Q: The target is a cadherin domain of human protocadherin gamma-C4: PGSLCPQALPPSVGAGHLITKVTAVDLDSGYNAWVSYQLLEAPDPSLFAVSRYAGEVRTAVPIPADLPPQKLVIVVKDSGSPPLSTSVTLLVSLEEDTHPVVPDL

The starting binder is an antibody Fv: VH: QVQLVQSGAEVKKPGASVKVSCKGSGYTFSLYNIHWVRQAPGQRLEWIGEIDPLDGIIKYNQKFKGRVTLTVDISASTAYMELSSLRSEDTAVYYCARDQYLEVILVLIWGQGTLVTVSS VL: DVVMTQSPLSLPVTPGEPASISCRSSQSLLNFYGTSSLNWYLQKPGQSPQLLIYGASNRFSGVPDRFSGSGSGTDFTLKISRVEAEDVGVYYCMQDYYLLPTFGQGTKVEIK

The predicted pose of the binder on its target:
């Protein structure tokens, strides 16, 4: 629930590459029939696209070969009255950096 | 410079269909949703729907569901709105607009509009 | 649907004088981040709408200082401190917090 989700990219990936799909069932809050997703924060938001209703996170352009890790904050909003919101954090990095990750703190 | 250029004015008979195009330039077309909004003479601006170019997923105002079709052609950086079974009440200026988030607030950047006139 | 109600609907003004437009939402627009999802657009004669104010009070880039927005939750105000001839047109408030975006009726500002 709300913890950092690591995602690795192959080097030299082109535009349109699916990184992951965020779904509302991974959240602690309830939701209505429609849930929307938006990229709230990124060090370079021009590199990424988030589909508004499918929650697919993709590369928007070809990725630089020297990309530093990107912490993406994605807002998830339901269609309630009032709408409820939460956020999901993704850490996207190039694959040269395998499995040193310490889960949780 | 972000620019949305729409197709020219149309005159249609009741019962016909109209398809309005909206070509985006000056930005990466797939990053931003395209919205359609209309304004009939003397009436409110009225949201018709939006389409996500990444996956083609559409959200419609229920008032128009069944009569409106939204599509995109990514390779042409162009969005389309088709409205069928036209009535005189559909006479309006139809705008496309690109969205953008400023922080968490969605704002719209509008095309020039396309007048659709429905008359017998 | 969230109903947006503007007043007045017609606002004749004398150049150099202030103007004030009210917008009321049938439901609160205050989001989790403490901002209100309320935007103001100006549609000048023969033109498409252009953004003036977003998030109730933030002036969009290039918009003159004479425009200001205020309010939170359900009650919002757009003020023009000194109206100029170029400010004529129809002013719309818009909410995008709820699933169906909706607009106010518009306030027509014209020189008297």
């Amino acid at each position: 629930p709300g913890s950092l989700c690591p995602q690795a990219l192959p080097p030299s990936v082109g535009a349109g590459h699916l990184i992951t799909k965020v779904t509302a069932v991974d959240l602690d809050s309830g939701y209505n029939a429609w849930v929307s997703y938006q990229l709230l924060e990124a060090p370079d938001p021009s590199l990424f696209a988030v589909s508004r209703y499918a929650g697919e996170v993709r590369t928007a352009v070809p990725i630089p070969a020297d990309l530093p890790p990107q912490k993406l904050v994605i807002v998830v909003k339901d269609s309630g009255s009032p709408p409820l919101s939460t956020s999901v954090t993704l850490l996207v990095s190039l694959e040269e950096d395998t499995h040193p990750v310490v889960p949780d703190l | 410079q972000v620019q949305l250029v729409q197709s020219g004015a149309e005159v249609k008979k009741p019962g016909a269909s109209v398809k309005v195009s909206c070509k985006g330039s000056g930005y990466t077309f797939s990053l931003y949703n395209i919205h359609w909004v209309r304004q009939a003479p003397g009436q409110r601006l009225e949201w018709i729907g939006e389409i996500d170019p990444l996956d083609g997923i559409i959200k419609y105002n229920q008032k128009f569901k069944g009569r409106v079709t939204l599509t995109v052609d990514i390779s042409a950086s162009t969005a389309y709105m088709e409205l069928s079974s036209l009535r005189s009440e559909d006479t309006a200026v139809y705008y496309c607009a690109r969205d953008q988030y400023l922080e968490v607030i969605l704002v719209l950047i509008w095309g020039q509009g396309t007048l659709v006139t429905v008359s017998s | 649907d969230v109903v947006m109600t503007q007043s007045p609907l017609s606002l004749p003004v004398t150049p150099g004088e202030p103007a004030s437009i009210s917008c009321r939402s049938s439901q609160s627009l205050l989001n989790f981040y403490g901002t209100s999802s309320l935007n103001w657009y100006l549609q000048k004669p023969g033109q498409s709408p252009q953004l003036l104010i977003y998030g109730a009070s933030n002036r969009f880039s290039g918009v003159p200082d004479r425009f200001s927005g205020s309010g939170s939750g359900t009650d919002f105000t757009l003020k023009i401190s000194r109206v100029e001839a170029e400010d004529v047109g129809v002013y719309y408030c818009m909410q995008d917090y709820y699933l169906l975006p909706t607009f106010g009726q518009g306030t027509k500002v014209e020189i008297k």

How does it sit on the target?

A: All structures and outcomes here are computed predictions, untested by experiment. Numbering is sequential along each chain; binder residues are marked heavy or light, and unmarked ones are the target's.

Heavy Glu50 forms a salt bridge with Arg52 and rests against Tyr53, both in a target loop. Heavy Leu31 touches Ala60, while heavy Tyr101 and Val104 lie along a strand, at Gln38 and Leu40. Light Tyr33 covers Leu40 and Val75, and CDR-L3 reaches Trp34, Lys77 and the loop around Pro83.

Q: What does heavy Asp99Gln + light Ser37Asp do?

A: It is predicted to strengthen binding and becomes the incumbent, the design that later changes build on. Neither old residue has a steady target contact. Now heavy Gln99 in CDR-H3 grazes Arg52, and light Asp37 in CDR-L1 grazes Lys77. Elsewhere, light Asp96 gains a salt bridge to Arg52, and heavy Asp55 no longer sits close to the similarly charged Glu56. Better charge pairing may explain the gain, though neither change is isolated.

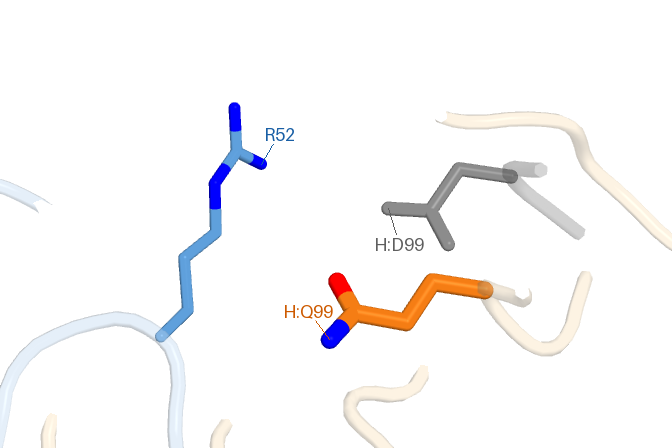
Heavy Asp99Gln beside Arg52, with the old side chain gray, the new one orange and the target residue blue. Throughout, dashed lines are the polar contacts of just the one model drawn; a bond that most other predictions lack is treated as absent in the text.

Q: And heavy Glu50Gln, in CDR-H2?

A: Predicted binding weakens sharply. The glutamate pairs with Arg52 and hydrogen bonds to Tyr53; with glutamine, the binder has no reliable placement. The two side chains are almost the same size, so the negative charge is probably what matters.

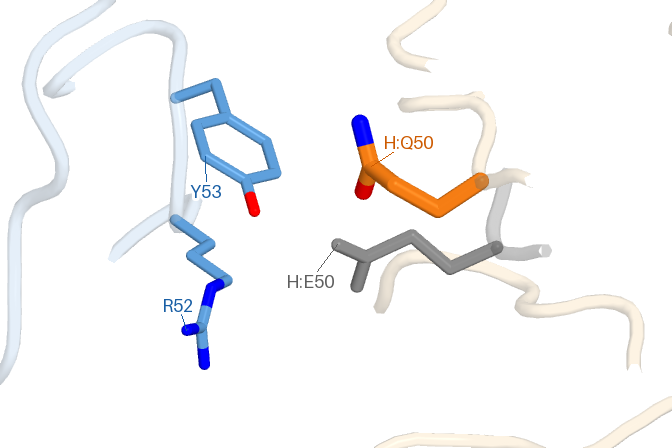
Heavy Glu50Gln with Arg52 and Tyr53.

Q: How does heavy Asn33Asp + heavy Leu54Ile fare?

A: This step is predicted to weaken binding. Heavy position 33 in CDR-H1 still skims Arg52 and Tyr53, heavy position 54 in CDR-H2 still leans on Arg58, and heavy Asp55 gains contact with Ala54. These contacts don't explain the loss.

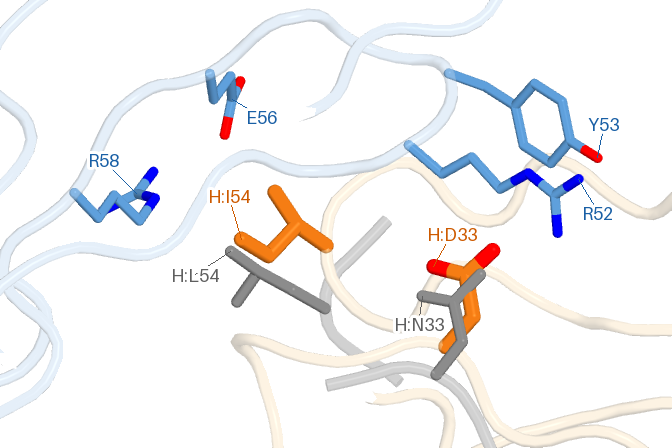
Heavy Leu54Ile + heavy Asn33Asp near Arg52, Tyr53, Glu56 and Arg58.

Q: What about light Asp96Thr, in CDR-L3?

A: Predicted binding is about the same, so the incumbent stays. The salt bridge to Arg52 gives way to a faint contact with Lys77, and heavy Ile57 regains Ala54. That bridge therefore looks dispensable, and is unlikely to explain the first step's gain alone.

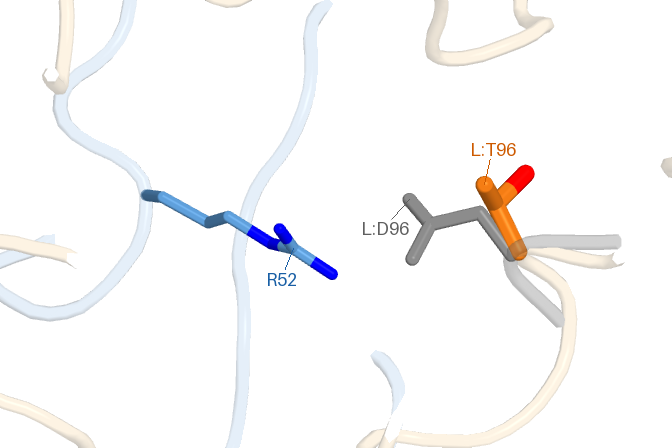
Light Asp96Thr beside Arg52.

Q: What happens with heavy Leu31Arg + heavy Asp55Thr + light Tyr33Phe?

A: Binding is predicted to weaken greatly, with no dependable pose. In the incumbent, heavy Leu31 of CDR-H1 nestles among Gly16, Ala49, Arg58 and Ala60, where an arginine would bring positive charge near Arg58. That is a plausible cause, but heavy Asp55 near Ala54 and light Tyr33 on Leu40 and Val75 change too.

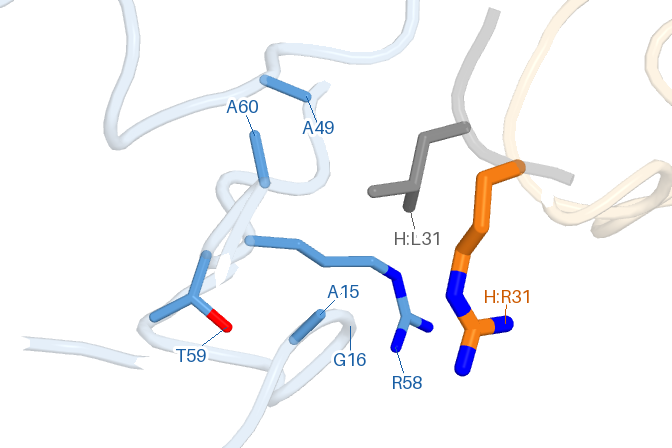
Heavy Leu31Arg among Gly16, Ala49, Arg58 and Ala60.

Q: And heavy Tyr32Trp + heavy Asn33Pro + heavy Ile105Val?

A: Together they are predicted to weaken binding severely, leaving the pose uncertain. Heavy Tyr32 rests on Ala49 in the incumbent, while the other two hardly reach the target. A larger ring next to a rigid proline could distort CDR-H1, though the effects can't be separated.

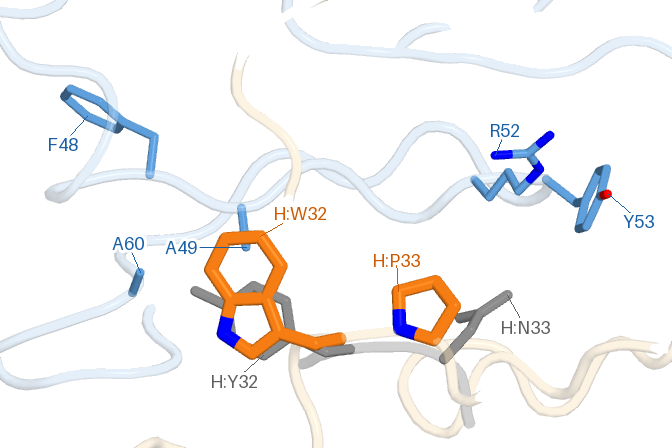
Heavy Tyr32Trp + heavy Asn33Pro near Ala49, Arg52 and Tyr53.

Q: What does heavy Leu31His do alone?

A: It is predicted to weaken binding by a wide margin, and no trustworthy pose emerges. Here the loss belongs to one position. The patch around Ala49 and Ala60 seems to suit leucine's aliphatic shape much better than a flat, polar ring.

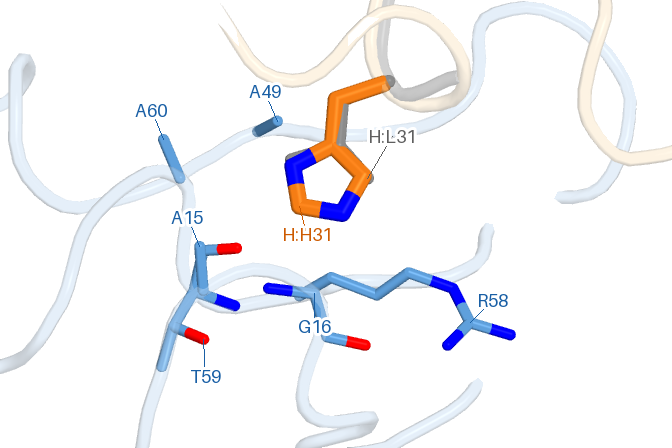
Heavy Leu31His laid onto the incumbent's pose, with Gly16, Ala49, Arg58 and Ala60.

Q: How about heavy Leu31Trp + light Tyr33Trp + light Leu99Phe?

A: Predicted binding is far weaker, with no settled placement. All three side chains grow: one in the Ala49 patch, one over Leu40 and Val75, and one in CDR-L3 that only brushes Tyr53 beforehand. Crowding is a reasonable guess, but no single change can be blamed.

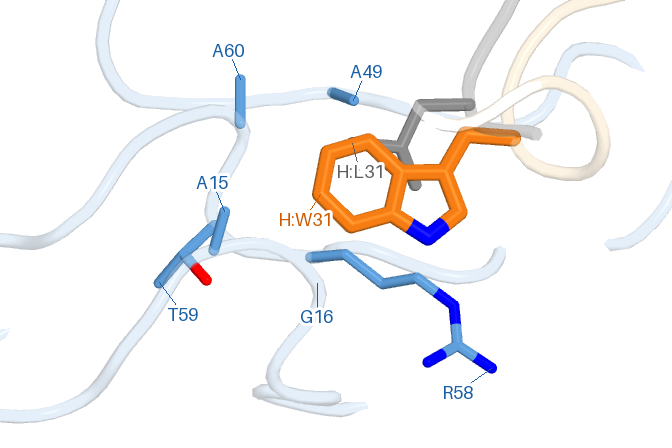
Heavy Leu31Trp among Gly16, Ala49, Arg58 and Ala60.

Q: What comes of heavy Tyr101Trp + light Tyr33Asp + light Tyr98Ala?

A: A large weakening of binding is predicted, and the new contacts can't be read reliably. The three tyrosines lie against Gln38, the Leu40 and Val75 patch, and the Ser81 and Pro83 loop, respectively. Losing two rings and putting a charge on a hydrophobic surface may both cost something.

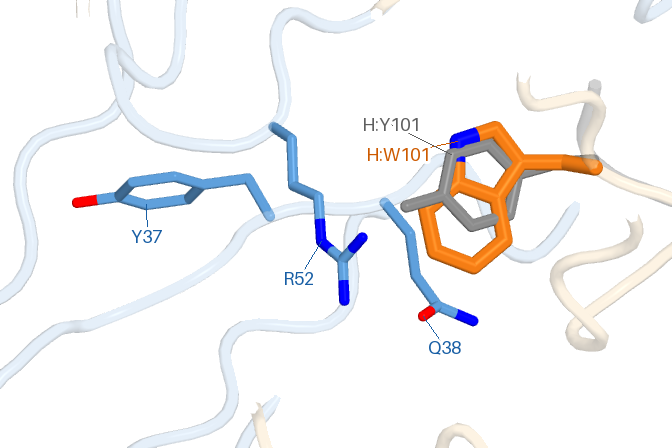
Heavy Tyr101Trp with Tyr37, Gln38 and Arg52.

Q: And heavy His35Tyr + heavy Lys59Trp?

A: The pair is predicted to weaken binding. Heavy position 35 in CDR-H1 goes from grazing Arg52 to hydrogen bonding with it, and heavy Trp59 in CDR-H2 meets Trp34 and Tyr53 as the lysine does. The contacts leave the loss unexplained; an added hydrogen bond need not improve a design.

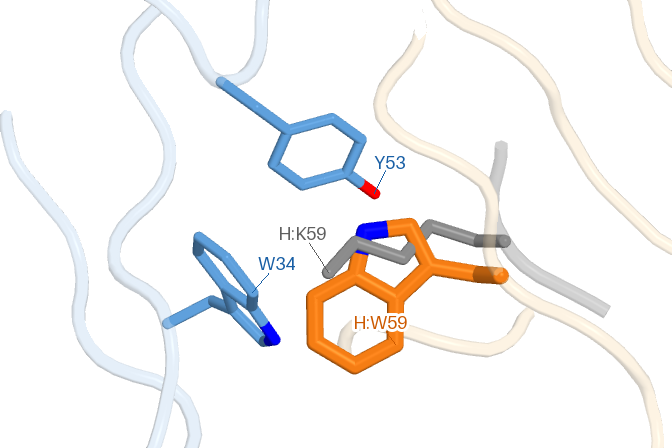
Heavy Lys59Trp beside Trp34 and Tyr53.

Q: What does heavy Val104Gly do in CDR-H3?

A: This change is predicted to strengthen binding, giving a new incumbent. Glycine gives up valine's contact with Leu40 but keeps the backbone hydrogen bond to Gln38. Heavy Tyr101 gains a hydrogen bond to Arg52, light Phe32 meets Val75 and light Tyr98 meets Pro82, although light Gln27 loses its bond to Ser81. A smaller, more flexible residue may let the loop settle against the strand.

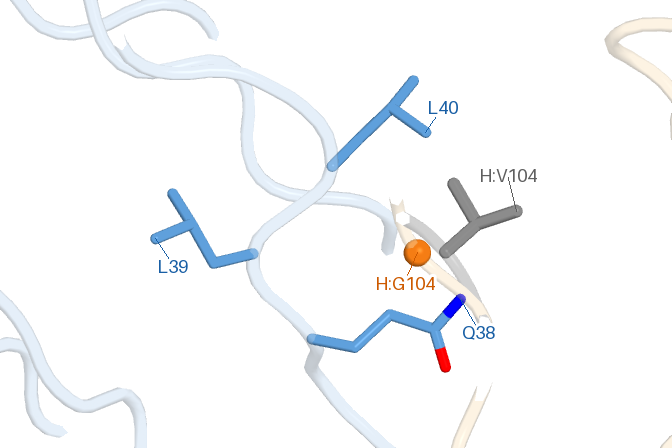
Heavy Val104Gly along Gln38, Leu39 and Leu40.

Q: How does heavy Asn33Ser + heavy Tyr101Lys compare with that?

A: Binding is predicted to weaken steeply. Heavy Tyr101 lies on Gln38 and bonds to Arg52, whereas lysine only skims Leu39. Heavy Gly104 also loses its bond to Gln38, and heavy Leu106 its contact with Arg52. Heavy position 33 remains marginal, so one possible reading is that positive charge near Arg52 unsettles CDR-H3.

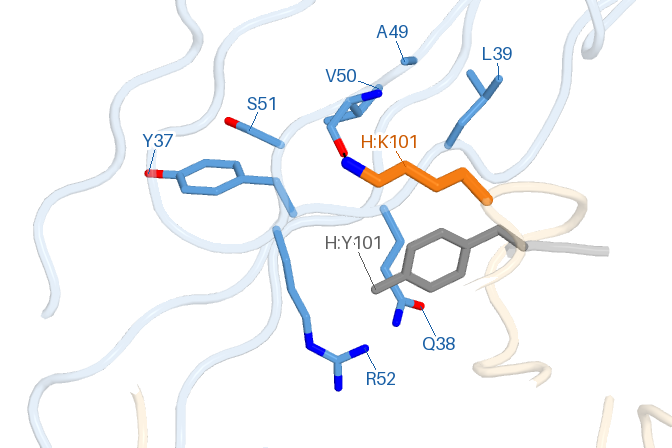
Heavy Tyr101Lys near Gln38, Leu39 and Arg52.

Q: What about heavy Ile57Pro + heavy Tyr101Asn + heavy Leu106His?

A: Predicted binding strengthens, and all three enter the incumbent. Heavy Pro57 in CDR-H2 keeps Tyr53 and adds Trp34. Heavy Asn101 trades the tyrosine's contacts for a hydrogen bond to the Leu39 backbone. Heavy His106 retains leucine's contact with Arg52, hydrogen bonds to it and covers Gln38. Heavy Gln99 also bonds to Arg52, and heavy Lys59 to Tyr53, despite nearing Arg52's positive charge. The richer polar network probably helps, but the credit belongs to the set.

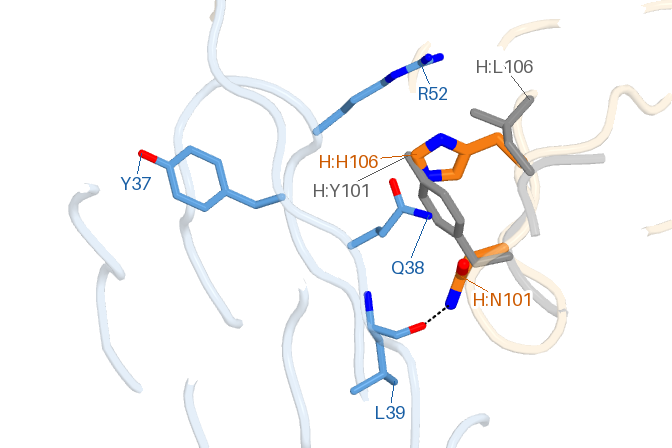
Heavy Tyr101Asn + heavy Leu106His with Tyr37, Gln38, Leu39 and Arg52.

Q: And heavy Thr28Ala + heavy Leu31Gln, both in CDR-H1?

A: They are predicted to weaken binding. Heavy position 28 is peripheral either way. Heavy Gln31 keeps Arg58 but loses leucine's contacts with Gly16, Ala49 and Ala60, again suggesting that this patch prefers an aliphatic side chain.

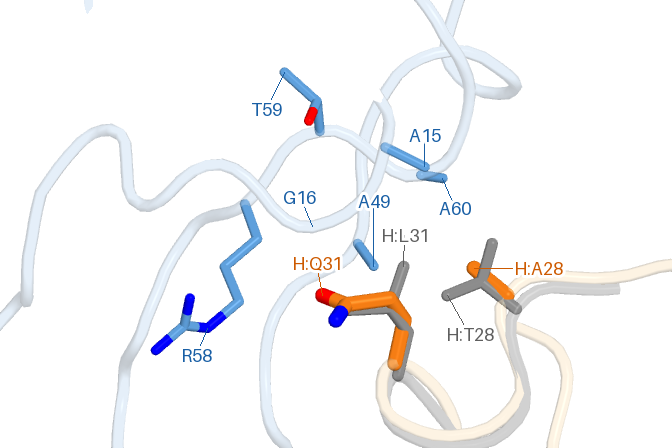
Heavy Leu31Gln + heavy Thr28Ala near Ala15, Gly16, Ala49, Arg58 and Ala60.

Q: What follows from light Tyr97Glu + light Leu99Phe in CDR-L3?

A: The prediction is weaker binding. Light Tyr97 lies against Lys77 and Pro83, with a backbone hydrogen bond to Lys77; glutamate replaces all this with a salt bridge to Lys77. Light position 99 keeps Trp34, but heavy Pro57 loses it, and heavy Lys59 loses its Tyr53 bond while leaving Arg52. The new charge pair apparently fails to repay those losses.

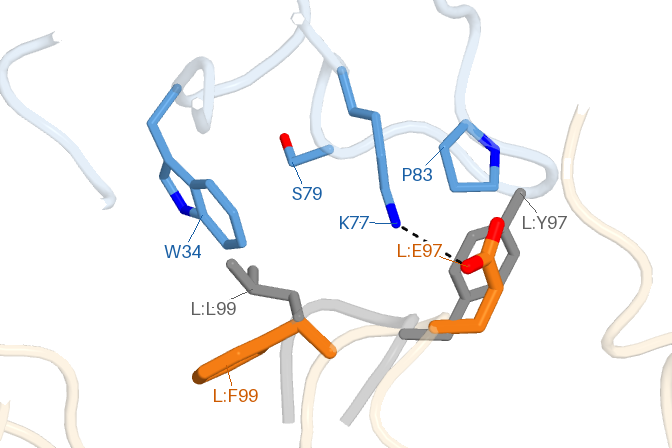
Light Tyr97Glu + light Leu99Phe with Trp34, Lys77, Ser79 and Pro83.

Q: How about heavy Asn33Trp + heavy Glu103Val?

A: This step is predicted to weaken binding drastically, with no credible pose. Heavy Asn33 only brushes Arg52 and Tyr53, as heavy Glu103 in CDR-H3 does Leu39 and Leu40, so lost contacts explain little. Tryptophan may simply be too large there.

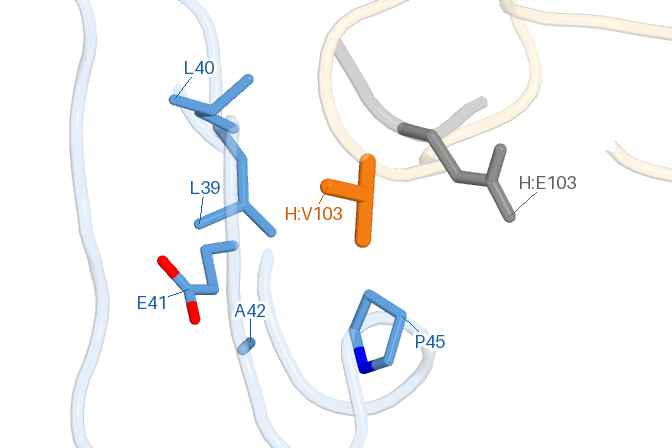
Heavy Glu103Val near Leu39, Leu40 and Glu41.

Q: And heavy Ser30Ala + heavy Asn101Phe + heavy His106Leu?

A: Predicted binding weakens greatly. Heavy position 30 in CDR-H1 has no steady contact either way. Heavy Phe101 lies on Gln38 and Arg52, and heavy Leu106 on Arg52, but the old residues' hydrogen bonds to Leu39 and Arg52 vanish, as do those from heavy Gln99 and Lys59. Even with extra CDR-L3 contacts, hydrophobic packing seems a poor substitute for that network.

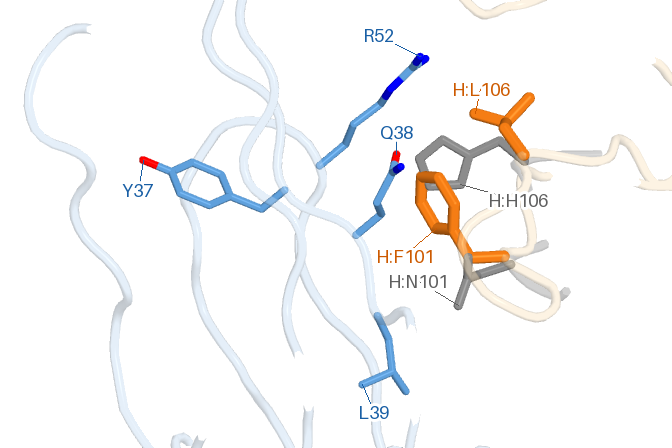
Heavy Asn101Phe + heavy His106Leu with Tyr37, Gln38, Leu39 and Arg52.

Q: What does light Tyr33Pro do in CDR-L1?

A: It leaves predicted binding essentially unchanged, and the incumbent stands. Proline keeps Leu40 but loses Val75, and light Phe32 loses Thr86. A small nonpolar contact appears sufficient here.

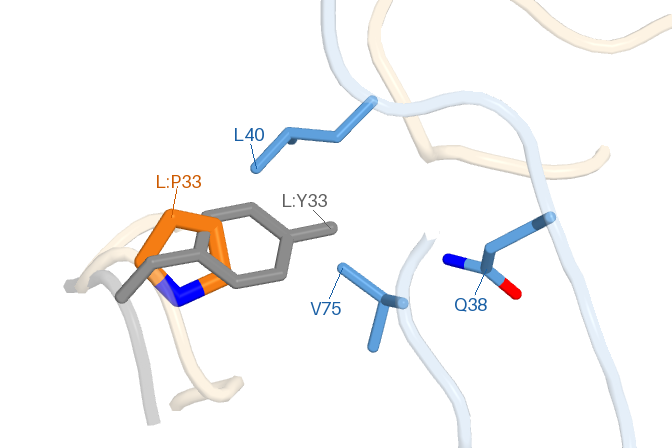
Light Tyr33Pro beside Gln38, Leu40 and Val75.

Q: Where does that leave the design?

A: The overall best carries heavy Ile57Pro + Asp99Gln + Tyr101Asn + Val104Gly + Leu106His, together with light Ser37Asp. It has a confidently modelled interface and is predicted to bind far more strongly than the start.

Its sequence is: VH: QVQLVQSGAEVKKPGASVKVSCKGSGYTFSLYNIHWVRQAPGQRLEWIGEIDPLDGPIKYNQKFKGRVTLTVDISASTAYMELSSLRSEDTAVYYCARQQNLEGIHVLIWGQGTLVTVSS VL: DVVMTQSPLSLPVTPGEPASISCRSSQSLLNFYGTSDLNWYLQKPGQSPQLLIYGASNRFSGVPDRFSGSGSGTDFTLKISRVEAEDVGVYYCMQDYYLLPTFGQGTKVEIK

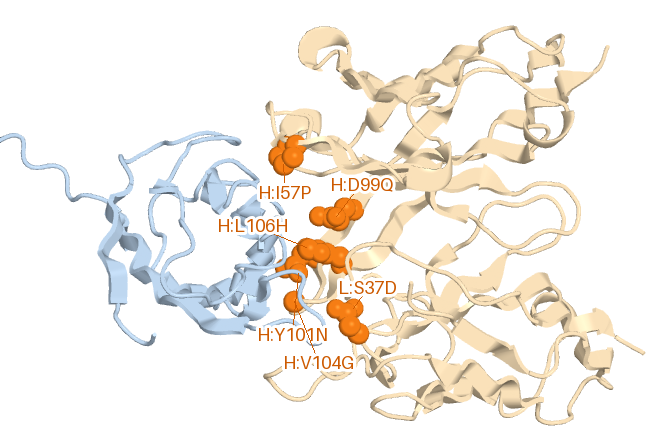
The whole final complex, with the target pale blue, the binder pale orange and side chains that differ from the start as orange spheres.

Q: What does this target want from a binder?

A: The predictions favor a negative charge at heavy 50, facing Arg52, and leucine at heavy 31, among Gly16, Ala49, Arg58 and Ala60. Single changes support both, as well as glycine over valine at heavy 104, whose backbone bonds to Gln38 and Leu39 in the best design. Combined changes point to polar partners in CDR-H3: heavy Gln99 and His106 for Arg52, and heavy Asn101 for the Leu39 backbone. Around these, heavy Pro57 covers Trp34 and Tyr53, and light Tyr97 covers Lys77 and Pro83. There is more latitude at light 96, which accepts threonine, and light 33, which accepts proline.

The predictions disfavor neutralizing heavy Glu50 or putting polar, charged or bulky residues at heavy 31. Less certainly, since the changes come in groups, they also argue against lysine at heavy 101 and against trading CDR-H3's hydrogen bonds for hydrophobic bulk.